An antibody Fv against a DUF3828 protein

The target was a DUF3828 domain-containing protein from Aliidiomarina, possibly a single domain of it. Its site combined part of a helix, a short stretch of strand and a loop rich in glycine, serine and arginine.

Target sequence: MKLRNTWAAALTVMGALLLTGCWEQKIQEPEAHERAIDYFELLYNERDIEAAAKLATEEHRQLIMRYGSVASVGRYLYNMDFDHVEVNADRQGVTLFNEQANTARVQVSLGGVSGSRRVETIRDVLMVREGGKWYLARILDGPMN

Starting design: VH: QVQLQESGAEVMKPGASVKISCKATGYTFTDNAMEWVKQRPGHGLEWIGEIDPDDGETYYNEKFKGKATFTADTSSNTAYMQLSSLTSEDSAVYYCARLIGSDAYWGQGTTLTVSS VL: DIELTQSPATLSVTPGDSVSLSCRASQSISKFLHWYQQKSHESPRLLIKYADKLASGIPSRFSGSGSGTDFTLSINSVETEDFGMYFCQQLWDSPFTFGGGTKLEIK

Predicted starting complex, target first:
């Protein structure tokens, strides 16, 4: 959120540059919960399956692209379809699985509309850190997934 | 480019029925619900309801239940709204629209005049 | 049903003025609100989607803001083609109701 929202976030980045030397403006990488929000916003609200796929692991990217459309992914892969959605997640809903912090379960709250119906649901997603960036690996269907 | 082409203006007598068509081009017809909206002076814009062309599911504003009936023909990419038991209060401009998703698109409007 | 109240009902301005139009919802609708422009004898045209996102092909002098119950459409430096009716619509819960409109007219 800080990286995208305010002039204060830009000042924070400039302040870090002053403390660490003569680097150009430094862009901080989003946290796992922020990338999970971004994924669903790109998928459901922008309806840009290719952009959403760039925030997924290669395996998950290939899976969603096989469905070919946002409607098909939501309806048939995720069993969770939205025409528009409000996505919420925070650091408190993140459970790290290992001491190196490269795999996390992230709780995501999704509320929105599907046709005439208002739909609200909570899903856990598996996030994997690769090259310093978080990617969506899959949606978890229960505690054992 | 998304286009919604409605059928032409209608002049009808009270008690009759009318069927307004809306042909969709420029997108996959079954990917989005089709909305219907009524507009007349003094009453503004009123959402009548929608149909999902993928499975034929319909939803109606309670105000229009029994008045409006939606159907869709996926072979012709055309949505239909039938208005029954017409009265002078049904005189209005009727729009089909695709309102939900990344952008909204409206038909050109169909003027219905109900007069005795 | 969720009621949308637009104000003012009529706004008279000179081209070049900057204006703000208000839409107030009877309950929270998050950002599930569209703004439309409608000129005489035309279909509504989408300006702003989901409270604050500019619709495709709309000039950047238009902007939207708000969340919850209070929403604003802003037009920076009104042009002569901007005169007409402006409507808000909520997409939070069916029936997806509209506001009564604001008429923007030349002073």
């Amino acid at each position: 959120m800080k990286l995208r929202n305010t002039w204060a976030a830009a000042l924070t980045v400039m302040g870090a540059l002053l403390l660490t030397g003569c680097w150009e403006q430094k862009i901080q990488e989003p946290e796992a919960h922020e990338r999970a929000i971004d994924y669903f916003e790109l998928l459901y609200n922008e309806r840009d399956i290719e952009a959403a796929a760039k925030l997924a692991t290669e395996e998950h990217r290939q899976l969603i692209m096989r469905y070919g459309s946002v409607a098909s992914v939501g309806r048939y892969l995720y069993n969770m379809d939205f025409d528009h959605v409000e996505v919420n997640a925070d650091r408190q809903g993140v459970t790290l699985f290992n001491e190196q912090a490269n795999t996390a379960r992230v709780q995501v709250s999704l509320g929105g509309v599907s046709g005439s119906r208002r739909v609200e649901t909570i899903r856990d997603v598996l996030m994997v850190r690769e090259g310093g960036k978080w990617y969506l690996a899959r949606i978890l269907d229960g505690p054992m997934n | 480019q998304v286009q919604l082409q409605e059928s032409g203006a209608e002049v009808m007598k009270p008690g009759a029925s009318v069927k307004i068509s809306c042909k969709a081009t420029g997108y996959t017809f079954t990917d989005n619900a089709m909305e219907w909206v009524k507009q007349r002076p003094g009453h503004g814009l009123e959402w009548i309801g929608e149909i999902d062309p993928d499975d034929g599911e319909t939803y109606y504003n309670e105000k229009f239940k029994g008045k409006a009936t939606f159907t869709a023909d996926t072979s012709s990419n055309t949505a239909y709204m039938q208005l029954s038991s017409l009265t002078s209060e049904d005189s209005a401009v009727y729009y089909c629209a695709r309102l939900i998703g990344s952008d909204a698109y409206w038909g050109q409007g169909t003027t219905l005049t109900v007069s005795s | 049903d969720i009621e949308l109240t637009q104000s003012p009902a009529t706004l008279s301005v000179t081209p070049g003025d900057s204006v703000s139009l208000s839409c107030r919802a009877s309950q929270s609708i998050s950002k599930f609100l569209h703004w439309y422009q409608q000129k005489s004898h035309e279909s509504p045209r989408l300006l702003i989607k989901y409270a604050d996102k500019l619709a495709s092909g709309i000039p950047s002098r238009f902007s939207g803001s708000g969340s919850g119950t209070d929403f604003t459409l802003s037009i920076n430096s009104v042009e002569t083609e901007d005169f007409g009716m402006y409507f808000c619509q909520q997409l939070w819960d069916s029936p997806f109701t509209f506001g009564g409109g604001t008429k923007l007219e030349i002073k």

Binder residues carry H: for the heavy chain or L: for the light chain, and target residues have no prefix. Numbering is sequential along each chain. All structures and binding outcomes here came from computation, with nothing measured at the bench. Each variant was made from, and compared with, the best design so far, called the reference.

The first variant combined H:S102K, L:Y50L and L:W92L. H:Ser102 had no lasting target contact, L:Tyr50 lay against His84, and L:Trp92 rested on Arg118. The variant scored below the starting design and could not be placed reliably on the target. Leucine may have been a poor substitute for flat rings against histidine and arginine, but no single mutation could be blamed.

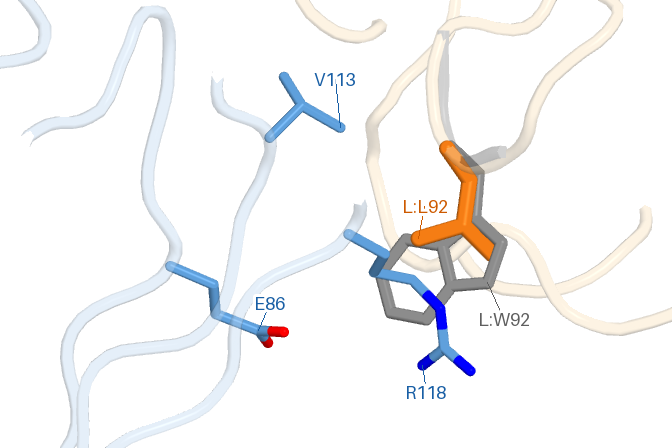
L:W92L is overlaid on the reference pose near Glu86, Val113 and Arg118, with the old side chain gray, the new one orange and target residues blue. Only one of the repeated predictions is pictured each time, with dashes for its possible hydrogen bonds; only those that persist from model to model count as bonds in the text.

L:F32T replaced a phenylalanine that touched His84, Val85, Gly112 and Val113. It ranked worse, and its binding geometry was uncertain. Threonine was probably too small to span strand and loop as the ring had.

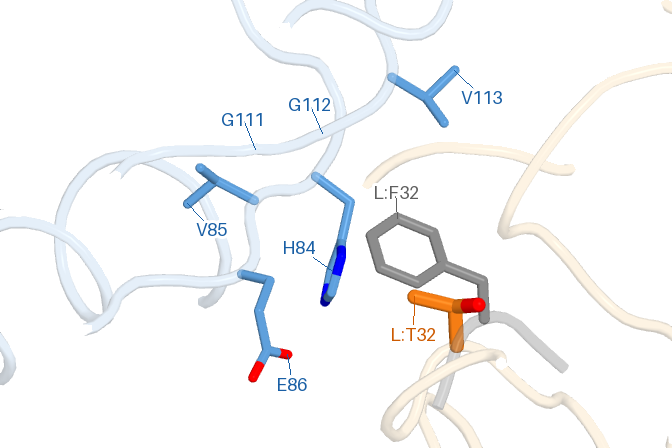
L:F32T is shown with target residues His84 to Glu86 and Gly111 to Val113.

L:S94T added a methyl group to a serine that hydrogen-bonded to the backbone of Ser116. It came out behind in the prediction, with no dependable pose. Since the hydroxyl remained, branching close to the backbone may have been the difficulty.

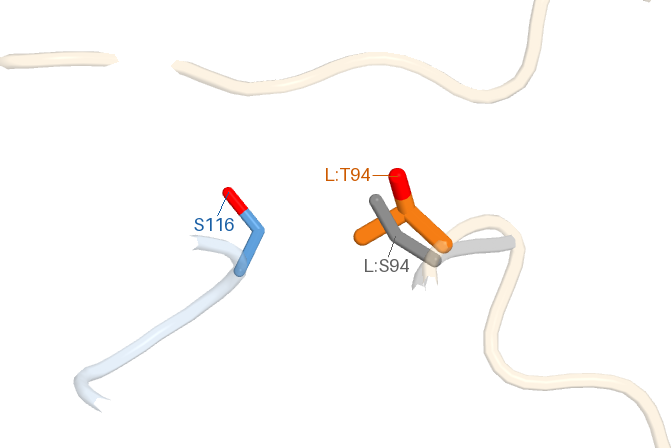
L:S94T is shown beside Ser116.

H:Y105I was paired with L:W92Y. H:Tyr105 made no consistent contact, whereas L:Trp92 lay against Arg118. The pair scored above the starting design and became the reference. L:Tyr92 kept the packing and added a hydrogen bond from its backbone to Arg118, while H:Ile105 found no regular partner. The smaller ring may have let the arginine settle better, although neither mutation was tested alone.

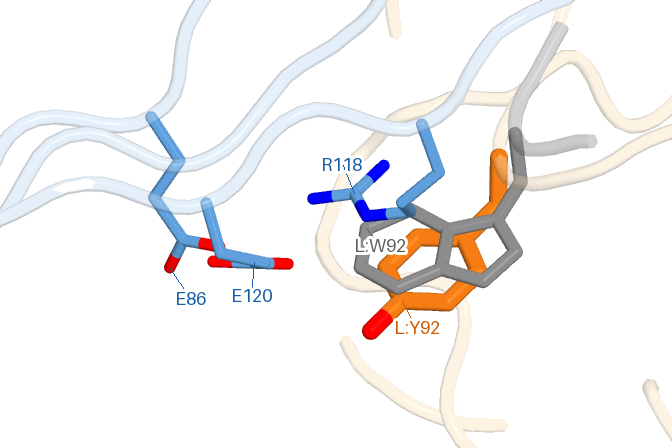
L:W92Y is shown with Glu86, Arg118 and Glu120.

Next came H:D54F, H:Y59N and L:S30D. H:Asp54 formed a salt bridge with Arg75, H:Tyr59 touched Ser116 and Arg117 and hydrogen-bonded to the latter, and L:Ser30 hydrogen-bonded to Glu86. This variant ranked worse, and its contacts could not be assigned. Plausible costs included the missing acid beside Arg75, the missing tyrosine ring and a new negative charge facing Glu86.

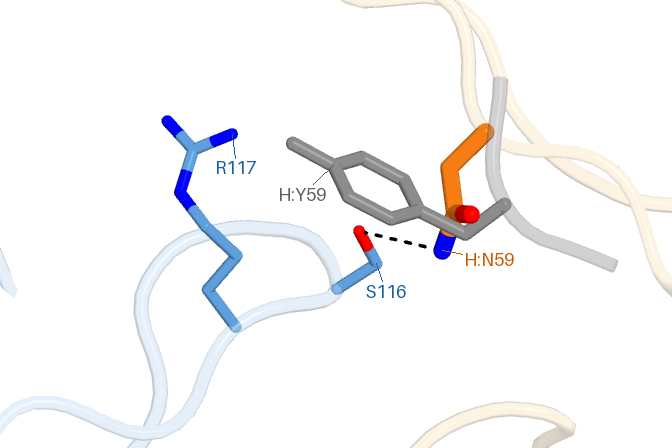
H:Y59N is shown with Ser116 and Arg117.

L:Y50N and L:S94Y changed the tyrosine against His84 and a serine that now only grazed Ser116. Together they scored far below the reference. The model gave no trustworthy placement, but one mutation may have uncovered His84 while the other crowded the target loop.

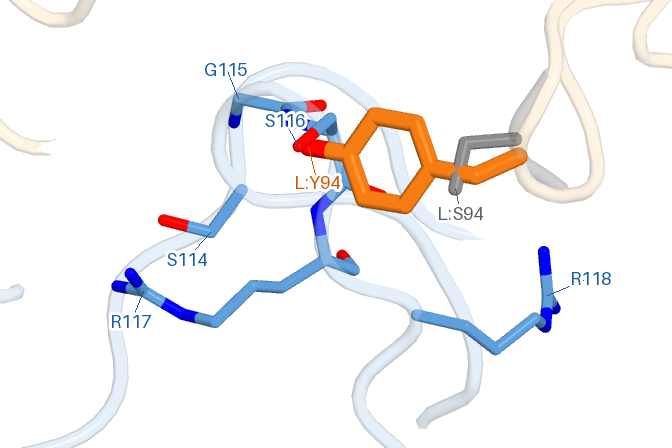
L:S94Y is overlaid on the reference pose beside target residues Ser114 to Arg118.

Another variant carried H:E50Q, H:Y59L and L:Y92V. H:Glu50 lay against Gly115 and Ser116, hydrogen-bonding to both the backbone and side chain of that serine. H:Tyr59 engaged Ser116 and Arg117, and L:Tyr92 held Arg118. The variant fell far behind in the prediction and lacked a convincing pose. All three residues had gripped the same loop, so losing an acid and two rings at once probably loosened that grip.

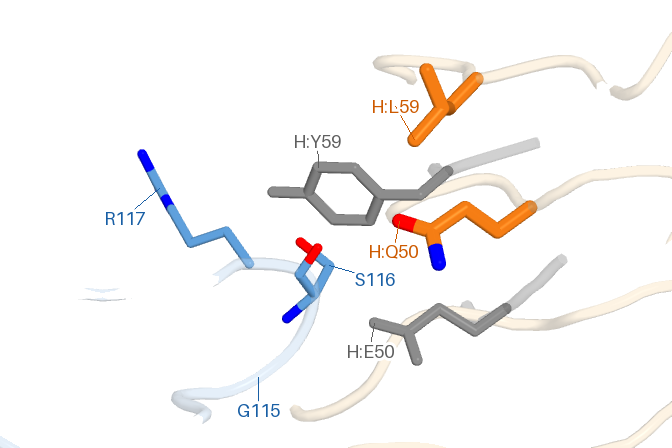
H:E50Q and H:Y59L are shown with Gly115, Ser116 and Arg117.

H:I100T altered an isoleucine that rested against Asp83. It ranked better and was carried forward. H:Thr100 preserved the packing and hydrogen-bonded to Asp83, suggesting that a hydroxyl suited this carboxylate better than plain hydrocarbon. Elsewhere, the backbones of H:Thr30 and H:Asp31 gained hydrogen bonds to Arg75, H:Asp31 met Ala71, and L:Phe32 lost touch with Val85.

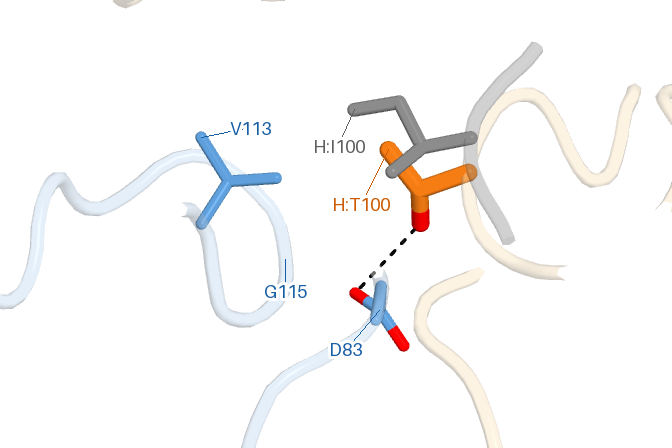
H:I100T is shown with Asp83, Val113 and Gly115.

H:A33Y, H:D52R and L:D93N were tried together. H:Ala33 only brushed Gly115, H:Asp52 scarcely reached Arg75, and L:Asp93 lay against Arg118. The variant came out far ahead in the prediction, and all three mutations were kept. H:Tyr33 covered Ser114 and Gly115 and hydrogen-bonded to Ser114. H:Arg52 packed against Arg75 despite their like charges, and L:Asn93 stayed on Arg118. L:Ser94 gained a backbone-to-backbone hydrogen bond with Ser116, while L:Phe96 left Gly115. The larger side chains probably filled unused space, though the credit could not be divided.

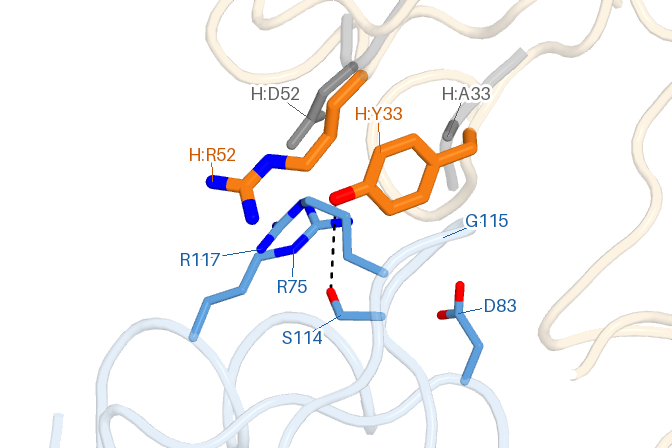
H:A33Y and H:D52R are shown with Arg75, Asp83, Ser114, Gly115 and Arg117.

H:D31N put an amide in place of an acid that touched Ala71 and hydrogen-bonded through its backbone to Arg75. It ranked far worse, leaving the pose unresolved. The old contacts did not explain this, since asparagine could make both. Longer-range attraction to the nearby arginines may have mattered.

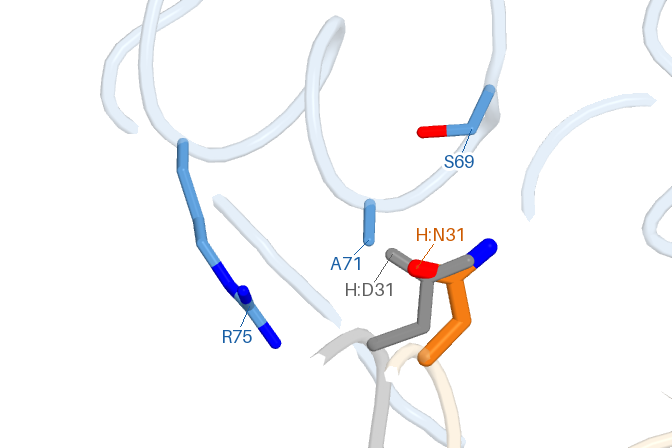
H:D31N is shown with Ser69, Ala71 and Arg75.

H:D31M and L:F32N changed that same aspartate and the ring now lying across His84, Glu86, Gly112 and Val113. The pair scored far below the reference, with no reliable structure to inspect. Both positions had already suffered from single mutations, so the lost charge and lost ring could each have contributed.

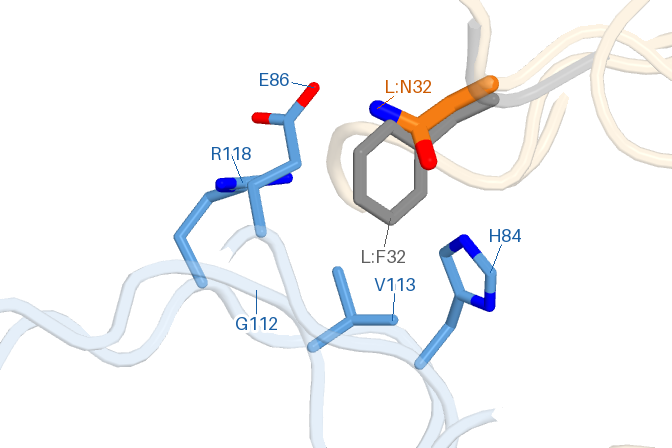
L:F32N is overlaid on the reference pose with His84, Glu86, Gly112, Val113 and Arg118.

H:D54L was combined with L:S30D. H:Asp54 lay against Arg75 in a salt bridge and hydrogen-bonded to Tyr76, while L:Ser30 still bonded to Glu86. The prediction put this variant far behind and could not settle its position. Leucine could make neither polar interaction, and aspartate probably repelled Glu86. These two positions were only ever changed together, so their effects remained entangled.

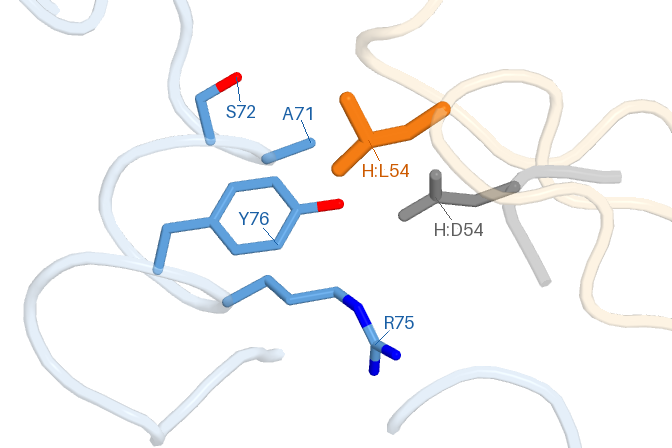
H:D54L is shown with Ala71, Ser72, Arg75 and Tyr76.

H:R52G removed the side chain that packed against Arg75 and held a positive charge close to it. The variant ranked far worse. H:Gly52 made no persistent contact, H:Tyr33 lost its hold on Ser114, and H:Trp47 left Ser116, although H:Tyr59 and L:Phe96 gained contacts with the loop. The arginine's packing, and perhaps its support of H:Tyr33, apparently outweighed any repulsion.

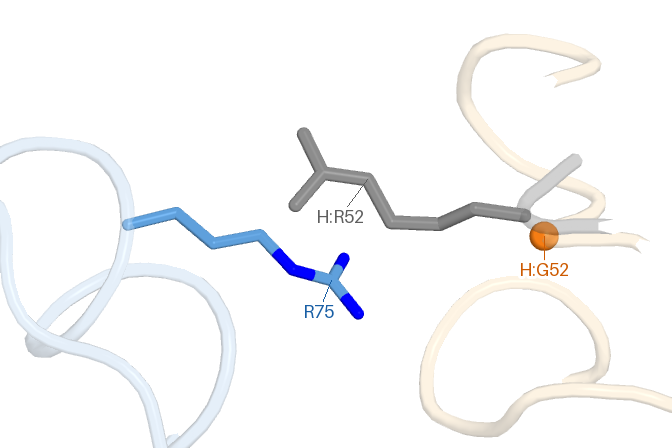
H:R52G is shown beside Arg75.

H:Y59W and L:S94D followed. H:Tyr59 touched and hydrogen-bonded to Arg117, and L:Ser94 lay against Ser116, their backbones hydrogen-bonded. This variant scored above the reference and replaced it. H:Trp59 rested on Arg117 without the hydrogen bond, and L:Asp94 kept both Ser116 contacts. Arg117 now hydrogen-bonded to H:Tyr33 and also sat near the like charge of H:Arg52. A broader ring, an extra acid near this basic loop, or both may have helped.

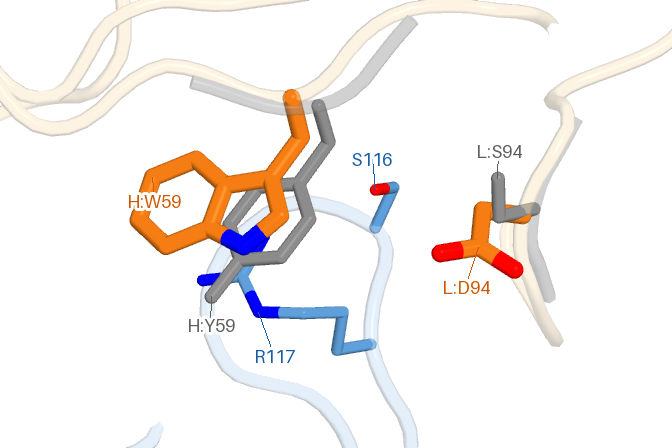
L:S94D and H:Y59W are shown with Ser116 and Arg117.

H:D31M and H:W59Q replaced the aspartate against Ala71 and the tryptophan against Arg117. The variant came out far behind in the prediction. The binder shifted, neither new residue held a contact, H:Thr30 lost its hydrogen bond to Arg75, and H:Arg52 no longer packed there. Removing the acid and the ring probably unseated two parts of the interface together.

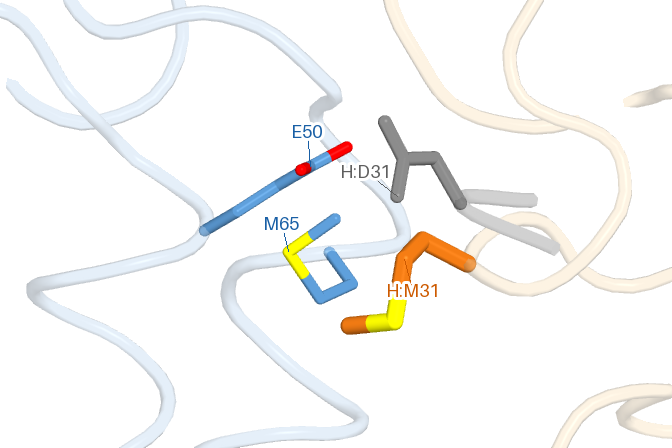
H:D31M is shown near target residues Glu50 and Met65, with the reference binder overlaid on the variant's pose.

The best design was the one that introduced H:Y59W and L:S94D, and it also carried H:A33Y, H:D52R, H:I100T, H:Y105I, L:W92Y and L:D93N. It ranked far better than the start, with a confidently predicted interface.

Final design: VH: QVQLQESGAEVMKPGASVKISCKATGYTFTDNYMEWVKQRPGHGLEWIGEIRPDDGETWYNEKFKGKATFTADTSSNTAYMQLSSLTSEDSAVYYCARLTGSDAIWGQGTTLTVSS VL: DIELTQSPATLSVTPGDSVSLSCRASQSISKFLHWYQQKSHESPRLLIKYADKLASGIPSRFSGSGSGTDFTLSINSVETEDFGMYFCQQLYNDPFTFGGGTKLEIK

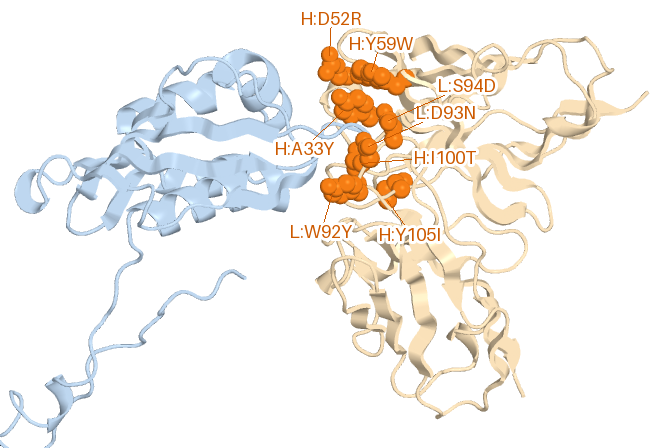
The final complex is shown with the target pale blue, the binder pale orange and side chains that differ from the start as orange spheres.

Overall, the predictions favored surrounding the target loop with rings and hydrogen-bond partners: H:Tyr33 over Ser114 and Gly115, H:Trp59 on Arg117 and L:Tyr92 on Arg118. H:Glu50 bonded to Ser116 and formed a salt bridge with Arg117, while serine or aspartate suited L:94. Along the strand, they favored a small hydroxyl side chain at H:100 for Asp83 and the ring of L:Phe32, with L:Tyr50 on His84 and L:Ser30 at Glu86. Around Arg75, they favored acids at H:31 and H:54 and arginine packing at H:52.

The predictions disfavored trading interface rings for nonaromatic side chains, neutralizing those acids, adding an acid opposite Glu86, placing threonine or tyrosine at L:94, and cutting H:52 down to glycine. The evidence was most direct at H:31, H:52, H:100, L:32 and L:94, where single mutations were tested. The other preferences rested on combined mutations and modelled contacts.